Biochemist: The target is the bacterial flagellar protein FlgN: MKTEILELEEVLNKEIEAYSKLEKYILDKKDSLISGDIEKLRNIDYEIEKFNSETGILEGKRAKIASKFGHENLSLREIIKKIEKEDKAEKISGLRIKLKNLAENIQRQNKINNQLIKHSLNILEFSIVSIANALMPEASAYNNFGKINNNQQSKGVSSINHEI

The starting nanobody, numbered sequentially like the target, is: QVQLQESGGGLVQAGGSLRLSCAASGRTLSDLYIGWFRQAPGKEREFVTAISKSGRITNYADSVKGRFTISRDNAKNTAYLQMNSLKPEDTAVYYCAGRDVNLDNLLDWKWYWGQGTQVTVSS

Here is the predicted structure of the unmutated complex.
């Protein structure tokens, strides 16, 4: 029990460190999206991959510790309930709350970043449709840029619908 | 829904080699962080190796570094574990596992497990 609690504390501190680093990168991602810094965005995506690899290992360690408290699928909240010494349970609970707050902050910021990306894609899609409509007015009523058949502009040899 | 199926296990002499395959269905492998775990009789399941979605990052347990190599072929929707210089201590059921790490579900990340394939290394 004492060794397992110390191992759990070590894993949680490493997770908090990883999540804290990711939070910084996710905030930097917002700025990079606004400024259009493609190279910085690529570096941030690489750092997210490193985070995923690191936390995968840490999750494995936490599941192994959970098995010593009952079974590997025990939640951190359930493990805390099994800690007999109140001061140890409070310490682990504090780390859980800190990790939860970090995760919620990252999720909130990532949602903002995704909205920025979606908005930029919508503007680009509208621009493409507007260019296509200017180039091919007959197709404008139901235009999906990937669905417009440019053969209609080049098909003067086979269809009378295109002489006009 | 991810379904993972291991293959390539069997009986091999010490010093020999095996290559395990992990085929994904119901989802493309390129969306998944892929790992291999193993469980020897009477022991807890342990991490062996993992590879990132892009393949740029690999991790190995110290006990297998230099002997095992993880790779992925996203076009074939398959991941591989090449096991060389096998030892009797490598005898275990080997599990392929997939992890869909999403920044929207950070505290809800779990491994999706295959059924396992037996590897037995005789002395």
């Amino acid at each position: 029990m004492k060794t397992e609690i110390l191992e759990l504390e070590e894993v949680l501190n490493k997770e908090i460190e990883a999540y804290s680093k990711l939070e910084k990168y996710i905030l930097d991602k917002k700025d990079s999206l606004i400024s259009g810094d493609i190279e910085k965005l690529r570096n941030i995506d690489y750092e997210i991959e490193k985070f995923n690899s690191e936390t995968g290992i840490l999750e494995g360690k936490r599941a192994k510790i959970a098995s010593k408290f009952g079974h590997e699928n025990l939640s951190l909240r359930e493990i805390i309930k099994k800690i007999e010494k109140e001061d140890k349970a409070e310490k682990i609970s504090g780390l859980r709350i800190k990790l939860k707050n970090l995760a919620e902050n990252i999720q909130r910021q990532n949602k903002i970043n995704n909205q920025l990306i979606k908005h930029s894609l919508n503007i680009l899609e509208f621009s493409i449709v507007s260019i296509a409509n200017a180039l091919m007015p007959e197709a404008s009523a139901y235009n999906n840029f990937g669905k417009i058949n440019n053969n209609q502009q080049s098909k003067g040899v086979s269809s009378i619908n295109h002489e006009i | 829904q991810v379904q993972l199926q291991e293959s390539g296990g069997g009986l091999v002499q010490a010093g020999g080699s095996l290559r395990l395959s992990c085929a994904a269905s119901g989802r493309t492998l390129s969306d998944l962080y892929i790992g291999w775990f193993r469980q020897a009789p009477g022991k807890e399941r342990e991490f062996v190796t993992a590879i990132s979605k892009s393949g740029r990052i690999t991790n190995y347990a110290d006990s297998v570094k230099g002997r095992f190599t993880i790779s992925r072929d996203n076009a074939k929707n398959t991941a591989y574990l090449q096991m060389n210089s096998l030892k009797p201590e490598d005898t275990a059921v080997y599990y392929c596992a997939g992890r869909d790490v999403n920044l929207d579900n950070l505290l809800d990340w779990k491994w999706y497990w295959g059924q396992g394939t037996q590897v037995t290394v005789s002395s």

Structural biologist: Every structure and binding outcome here is predicted from a modelled interface, not measured.

Biochemist: What happens with L103S/L106W in the binder's CDR3?

Structural biologist: The candidate is predicted to bind far worse, so the starting design remains the baseline. Originally, binder L103 rests against target N110, while L106 nestles among target Y19, F51, A103 and I106. Tryptophan may be too bulky there, and serine gives up nonpolar surface, but the candidate has no reliable pose to show which matters.

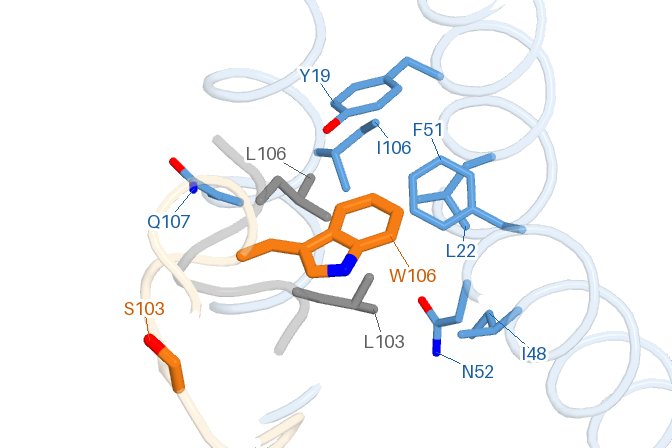
L103S/L106W is laid onto the baseline pose near target Y19, L22 and F51, with old side chains gray, new ones orange and target residues blue. Here and below, any dashes link polar atoms that lie close in one sampled model; some don't hold up in repeat predictions, and the text doesn't count them.

Biochemist: What about Y33G/D104E?

Structural biologist: Predicted binding is about the same, and the baseline stays. In CDR1, glycine loses the tyrosine's contact with target S53. In CDR3, E104 keeps its backbone hydrogen bond to target Q107 but loses the bond to N110. New contacts may compensate: binder F47 meets target I57, and binder L106 meets target Q107.

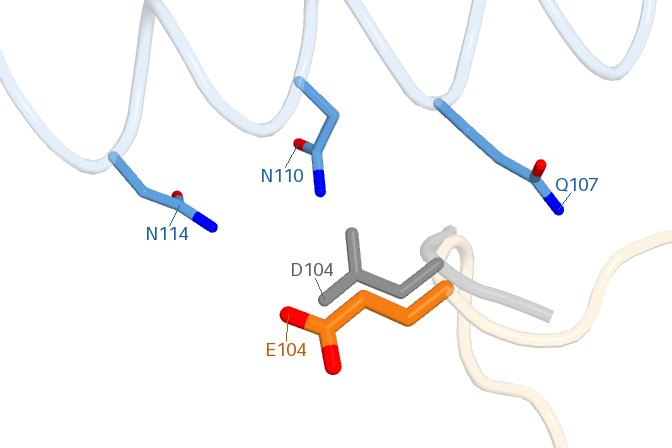
D104E is shown beside target Q107, N110 and N114.

Biochemist: How does S52P/S54Q/L107F fare?

Structural biologist: The modelled interface deteriorates sharply. The baseline's two CDR2 serines both hydrogen-bond to target E49, and CDR3's L107 lies against target Y19, L99 and A103. Proline removes a hydrogen-bond donor, while glutamine and phenylalanine need more room. Any of these could be responsible, and the new contacts are uncertain.

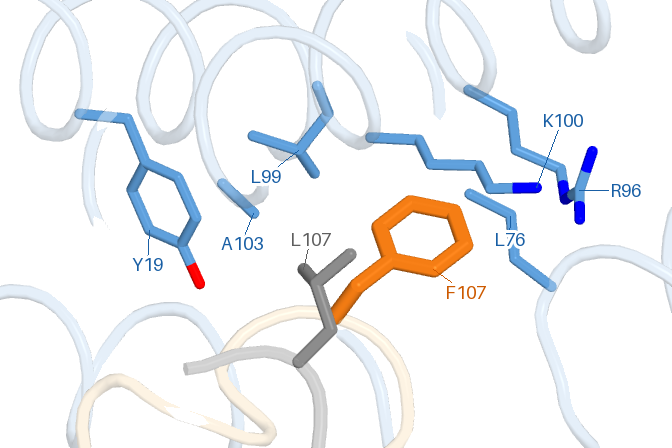
L107F appears with target Y19, L99 and A103.

Biochemist: And Y33F/V101L/L107V?

Structural biologist: This is expected to be a weaker binder, without a dependable pose. It removes the hydroxyl from the ring next to target S53, enlarges the CDR3 side chain against target N52, and shortens the one reaching target Y19. Even conservative substitutions may disturb a close fit.

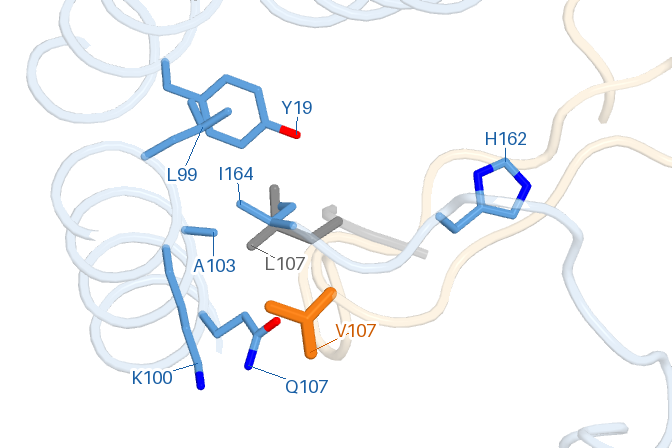
L107V is drawn with target Y19, L99, K100 and A103.

Biochemist: What does S52T/L106N do?

Structural biologist: It is predicted to bind worse. Threonine keeps a hydroxyl for target E49 but adds a methyl branch, and asparagine puts an amide where leucine meets target Y19 and F51. Crowding or lost packing is plausible, though the binder's placement is too uncertain to tell.

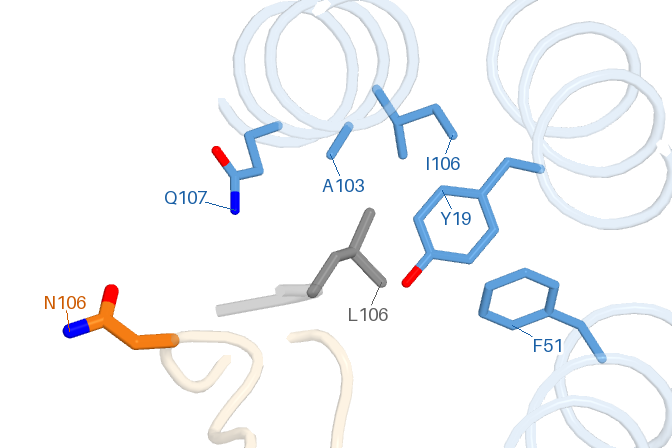
L106N is overlaid on the baseline pose among target Y19, F51, A103 and I106.

Biochemist: What comes of D104V/L107M?

Structural biologist: The modelled interface deteriorates, and no clear pose emerges. Binder D104 hydrogen-bonds to target N110, which a valine side chain cannot do. Methionine is more flexible than leucine and may fit less snugly against target Y19, L99 and A103.

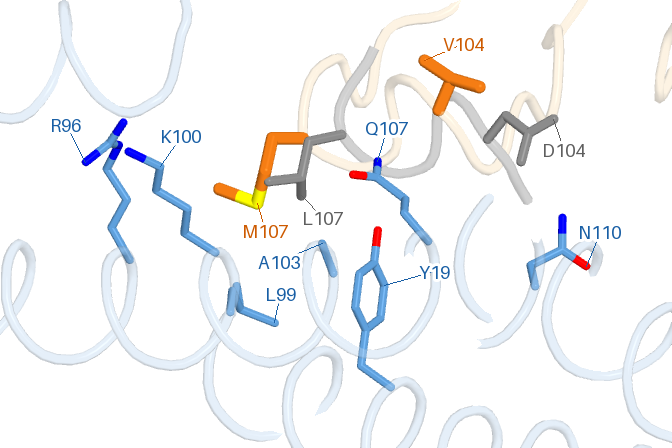
D104V/L107M is shown with target Y19, A103, Q107 and N110.

Biochemist: How about D104N/L106I?

Structural biologist: This candidate is predicted to bind far better and becomes the baseline. Binder N104 keeps the hydrogen bonds to target Q107 and N110 and adds packing against K111. Binder I106 loses leucine's backbone bond to target Y19, but retains its packing partners and also reaches Q107.

Elsewhere, binder Y33, F47 and L107 gain contacts with target N52, I57 and E104, respectively, while binder W109 leaves target E59. The neutral amide and differently branched side chain may seat CDR3 more closely, but neither can be credited alone.

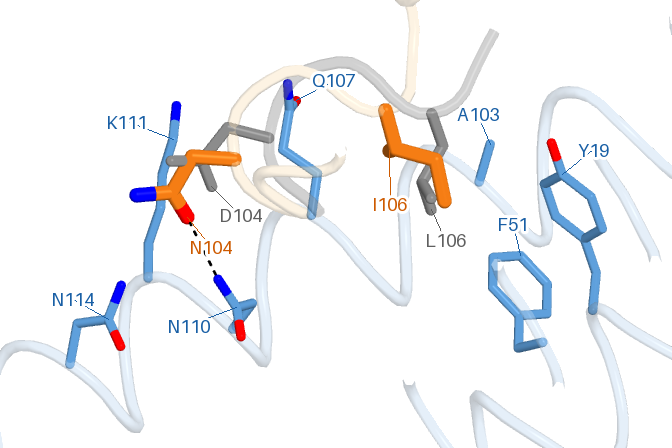
D104N/L106I appears among target Y19, F51, Q107, N110 and K111.

Biochemist: What happens with S54N/R99Q?

Structural biologist: It is expected to be a much weaker binder than the new baseline. Binder S54 hydrogen-bonds to target E49, while R99 in CDR3 bonds to target T55 and the N52 backbone and forms a salt bridge with E59. The replacement amides may not reproduce that geometry, though there is no trustworthy pose to check.

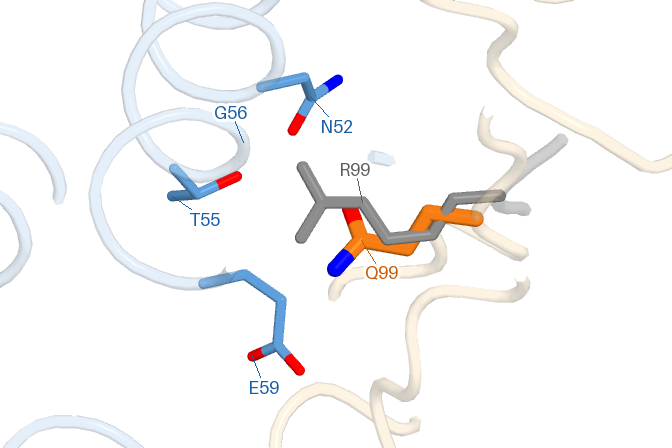
R99Q is drawn beside target N52, T55, G56 and E59.

Biochemist: And R99E/N102Q/L103A, all in CDR3?

Structural biologist: The modelled interface deteriorates greatly, leaving the pose unresolved. Glutamate could be repelled by target E59, and alanine probably cannot fill the space that leucine occupies against target L22, I26, I48 and N110. Binder N102 only grazes target N110, so its contacts explain little.

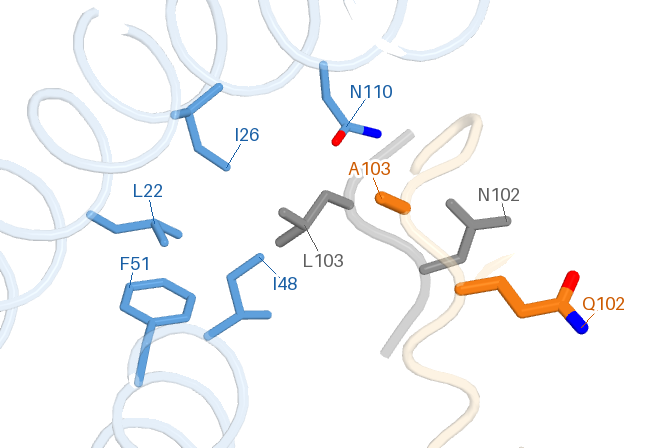
N102Q/L103A is laid onto the baseline pose near target L22, I26, I48 and N110.

Biochemist: What does Y33Q/I106N do?

Structural biologist: It is predicted to bind better, and both substitutions enter the baseline. Binder Q33 hydrogen-bonds to the backbone of target N52, replacing tyrosine's contacts with N52 and S53. Framework residues F37 and E44 gain contacts with target G60 and K68.

Yet binder N106 merely brushes target Q107, R99 loses its salt bridge, and L103 loses target I26 and I48. A shift in the binder's seating may offset these losses, but the contacts do not fully explain the gain.

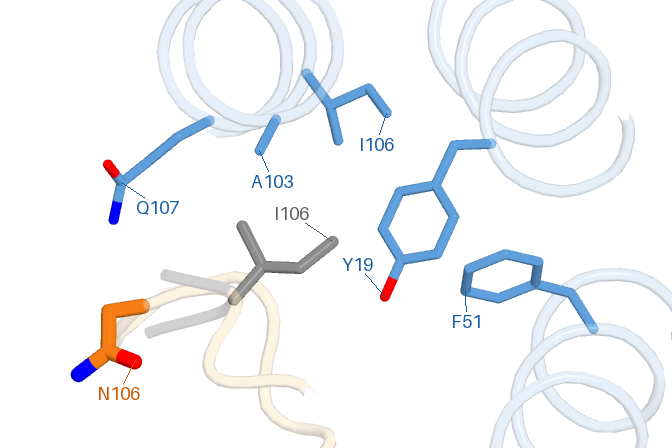
I106N is shown with target Y19, F51, A103, I106 and Q107.

Biochemist: How does S54N/L103R/N104S fare?

Structural biologist: The candidate is predicted to bind far worse and cannot be placed reliably. Arginine brings a charge to the leucine's site beside target L22. Serine may be too short to keep N104's hydrogen bonds to target N110 and N114, and S54N alters a partner of target E49.

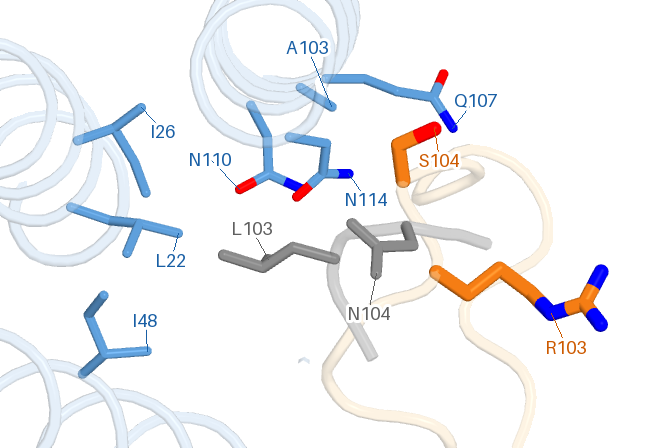
L103R/N104S is overlaid on the baseline pose near target L22, I26, N110 and N114.

Biochemist: What about R99L/V101T/N106I?

Structural biologist: The modelled interface improves, making this the baseline. Binder L99 gives up arginine's hydrogen bonds but stays against target G56. Where valine simply touches target N52, the similarly shaped T101 hydrogen-bonds to it through both backbone and side chain. Binder I106 again packs against target Y19, A103, I106 and Q107, and binder Q33 switches its hydrogen bonding to target S53. Together, the new bonds and restored packing seem to outweigh the loss of arginine.

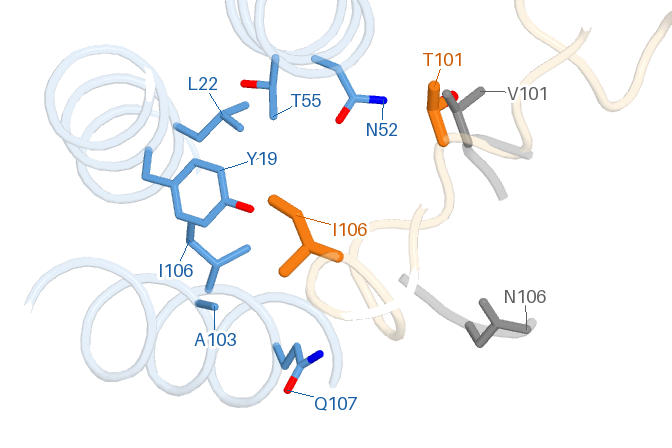
V101T/N106I appears near target Y19, N52, A103 and Q107, with the earlier binder laid onto the candidate's pose.

Biochemist: What comes of Q33Y/L107Y/W111E?

Structural biologist: This is expected to be a much weaker binder, with uncertain contacts. In the baseline, Q33 hydrogen-bonds to target S53, L107 touches target A103, and CDR3's W111 lies over target G56 and bonds to its backbone. Glycine leaves room on a helix for a broad ring, which glutamate would probably replace poorly. The tyrosines may also crowd their sites.

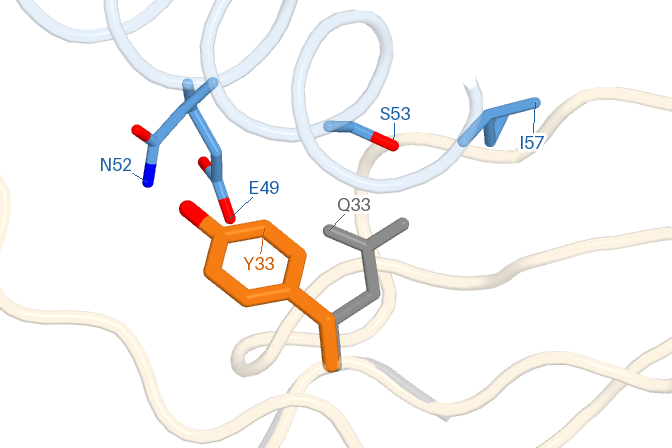
Q33Y is laid onto the baseline pose beside target E49, N52, S53 and I57.

Biochemist: And Q33I/L107K?

Structural biologist: The modelled interface deteriorates sharply, with no convincing pose. Isoleucine cannot make glutamine's side-chain hydrogen bonds to target S53, and lysine brings a charge to the nonpolar contact with target A103. Either could account for the decline.

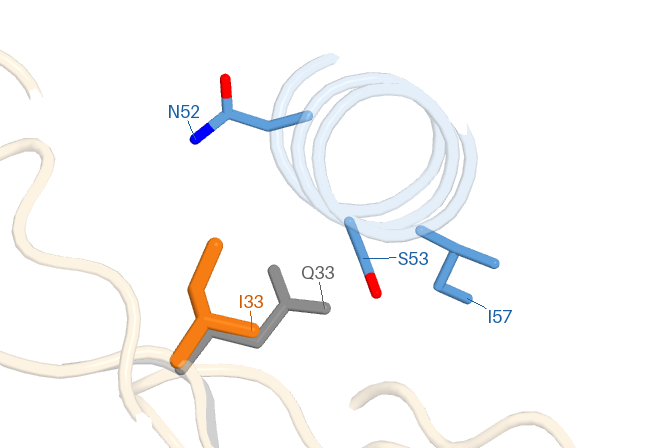
Q33I is drawn with target N52, S53 and I57.

Biochemist: What happens with I57M/I106S?

Structural biologist: It is predicted to bind far worse. Binder I57 in CDR2 rests against target Y46, E49, K50 and S53, while binder I106 covers the patch around target Y19. Flexible methionine and small, polar serine may loosen both regions at once, although their positions are unresolved.

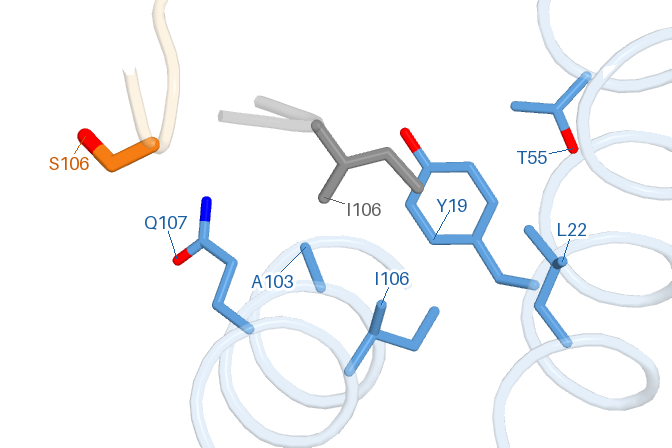
I106S is overlaid on the baseline pose among target Y19, A103, I106 and Q107.

Biochemist: How about S52M/R56Q/I57L?

Structural biologist: The candidate is expected to be a far weaker binder, so the baseline stands. All three CDR2 positions contact target E49. Methionine removes a hydrogen-bonding hydroxyl, glutamine removes the charge needed for the salt bridge, and leucine reshapes the surface facing target Y46. A disrupted grip on E49 is plausible, but no firm pose confirms it.

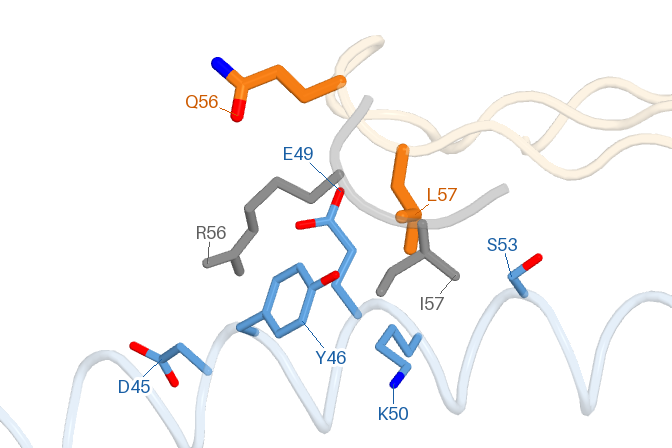
R56Q/I57L is shown beside target D45, Y46, E49, K50 and S53.

Biochemist: Which design comes out best, and what does this target want from a binder?

Structural biologist: The best carries Y33Q/R99L/V101T/D104N/L106I and is predicted to bind far better than the start, with a confidently modelled interface. Its sequence is: QVQLQESGGGLVQAGGSLRLSCAASGRTLSDLQIGWFRQAPGKEREFVTAISKSGRITNYADSVKGRFTISRDNAKNTAYLQMNSLKPEDTAVYYCAGLDTNLNNILDWKWYWGQGTQVTVSS

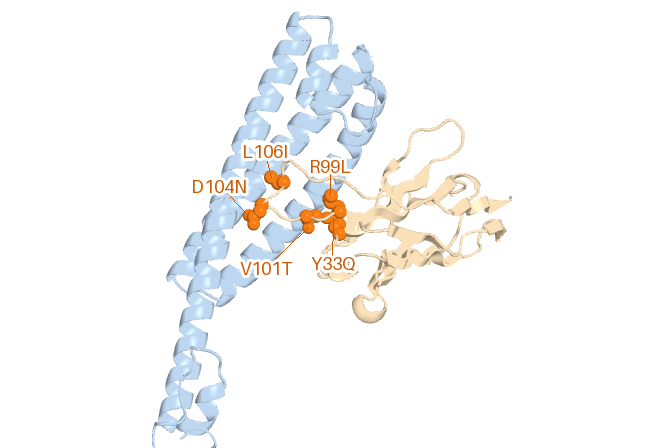
The whole final complex shows the target in pale blue and the binder in pale orange, with side chains that differ from the start as orange spheres.

Structural biologist: Because every candidate combines substitutions, preferences at single positions are inferences. In CDR2, the predictions favor small hydroxyl side chains at 52 and 54, arginine at 56 and isoleucine at 57, all gathered around target E49. They also favor neutral hydrogen-bonding partners: binder Q33 for target S53, T101 for target N52, and N104 for target Q107 and N110.

For nonpolar packing, they favor binder L103 against target L22 and I26, binder I106 against target Y19 and A103, and binder L107 against target A103. Binder L99, W109 and W111 cover the area around target G56, while framework E44 and R45 form salt bridges with target K68 and E72.

There is some latitude, since position 99 need not be charged and one improved candidate has asparagine at 106. However, every candidate replacing binder S52, S54, I57, L103 or L107 is predicted to bind worse. The predictions therefore favor leaving the cluster around target E49 intact and avoiding added charge or altered size at those two leucines.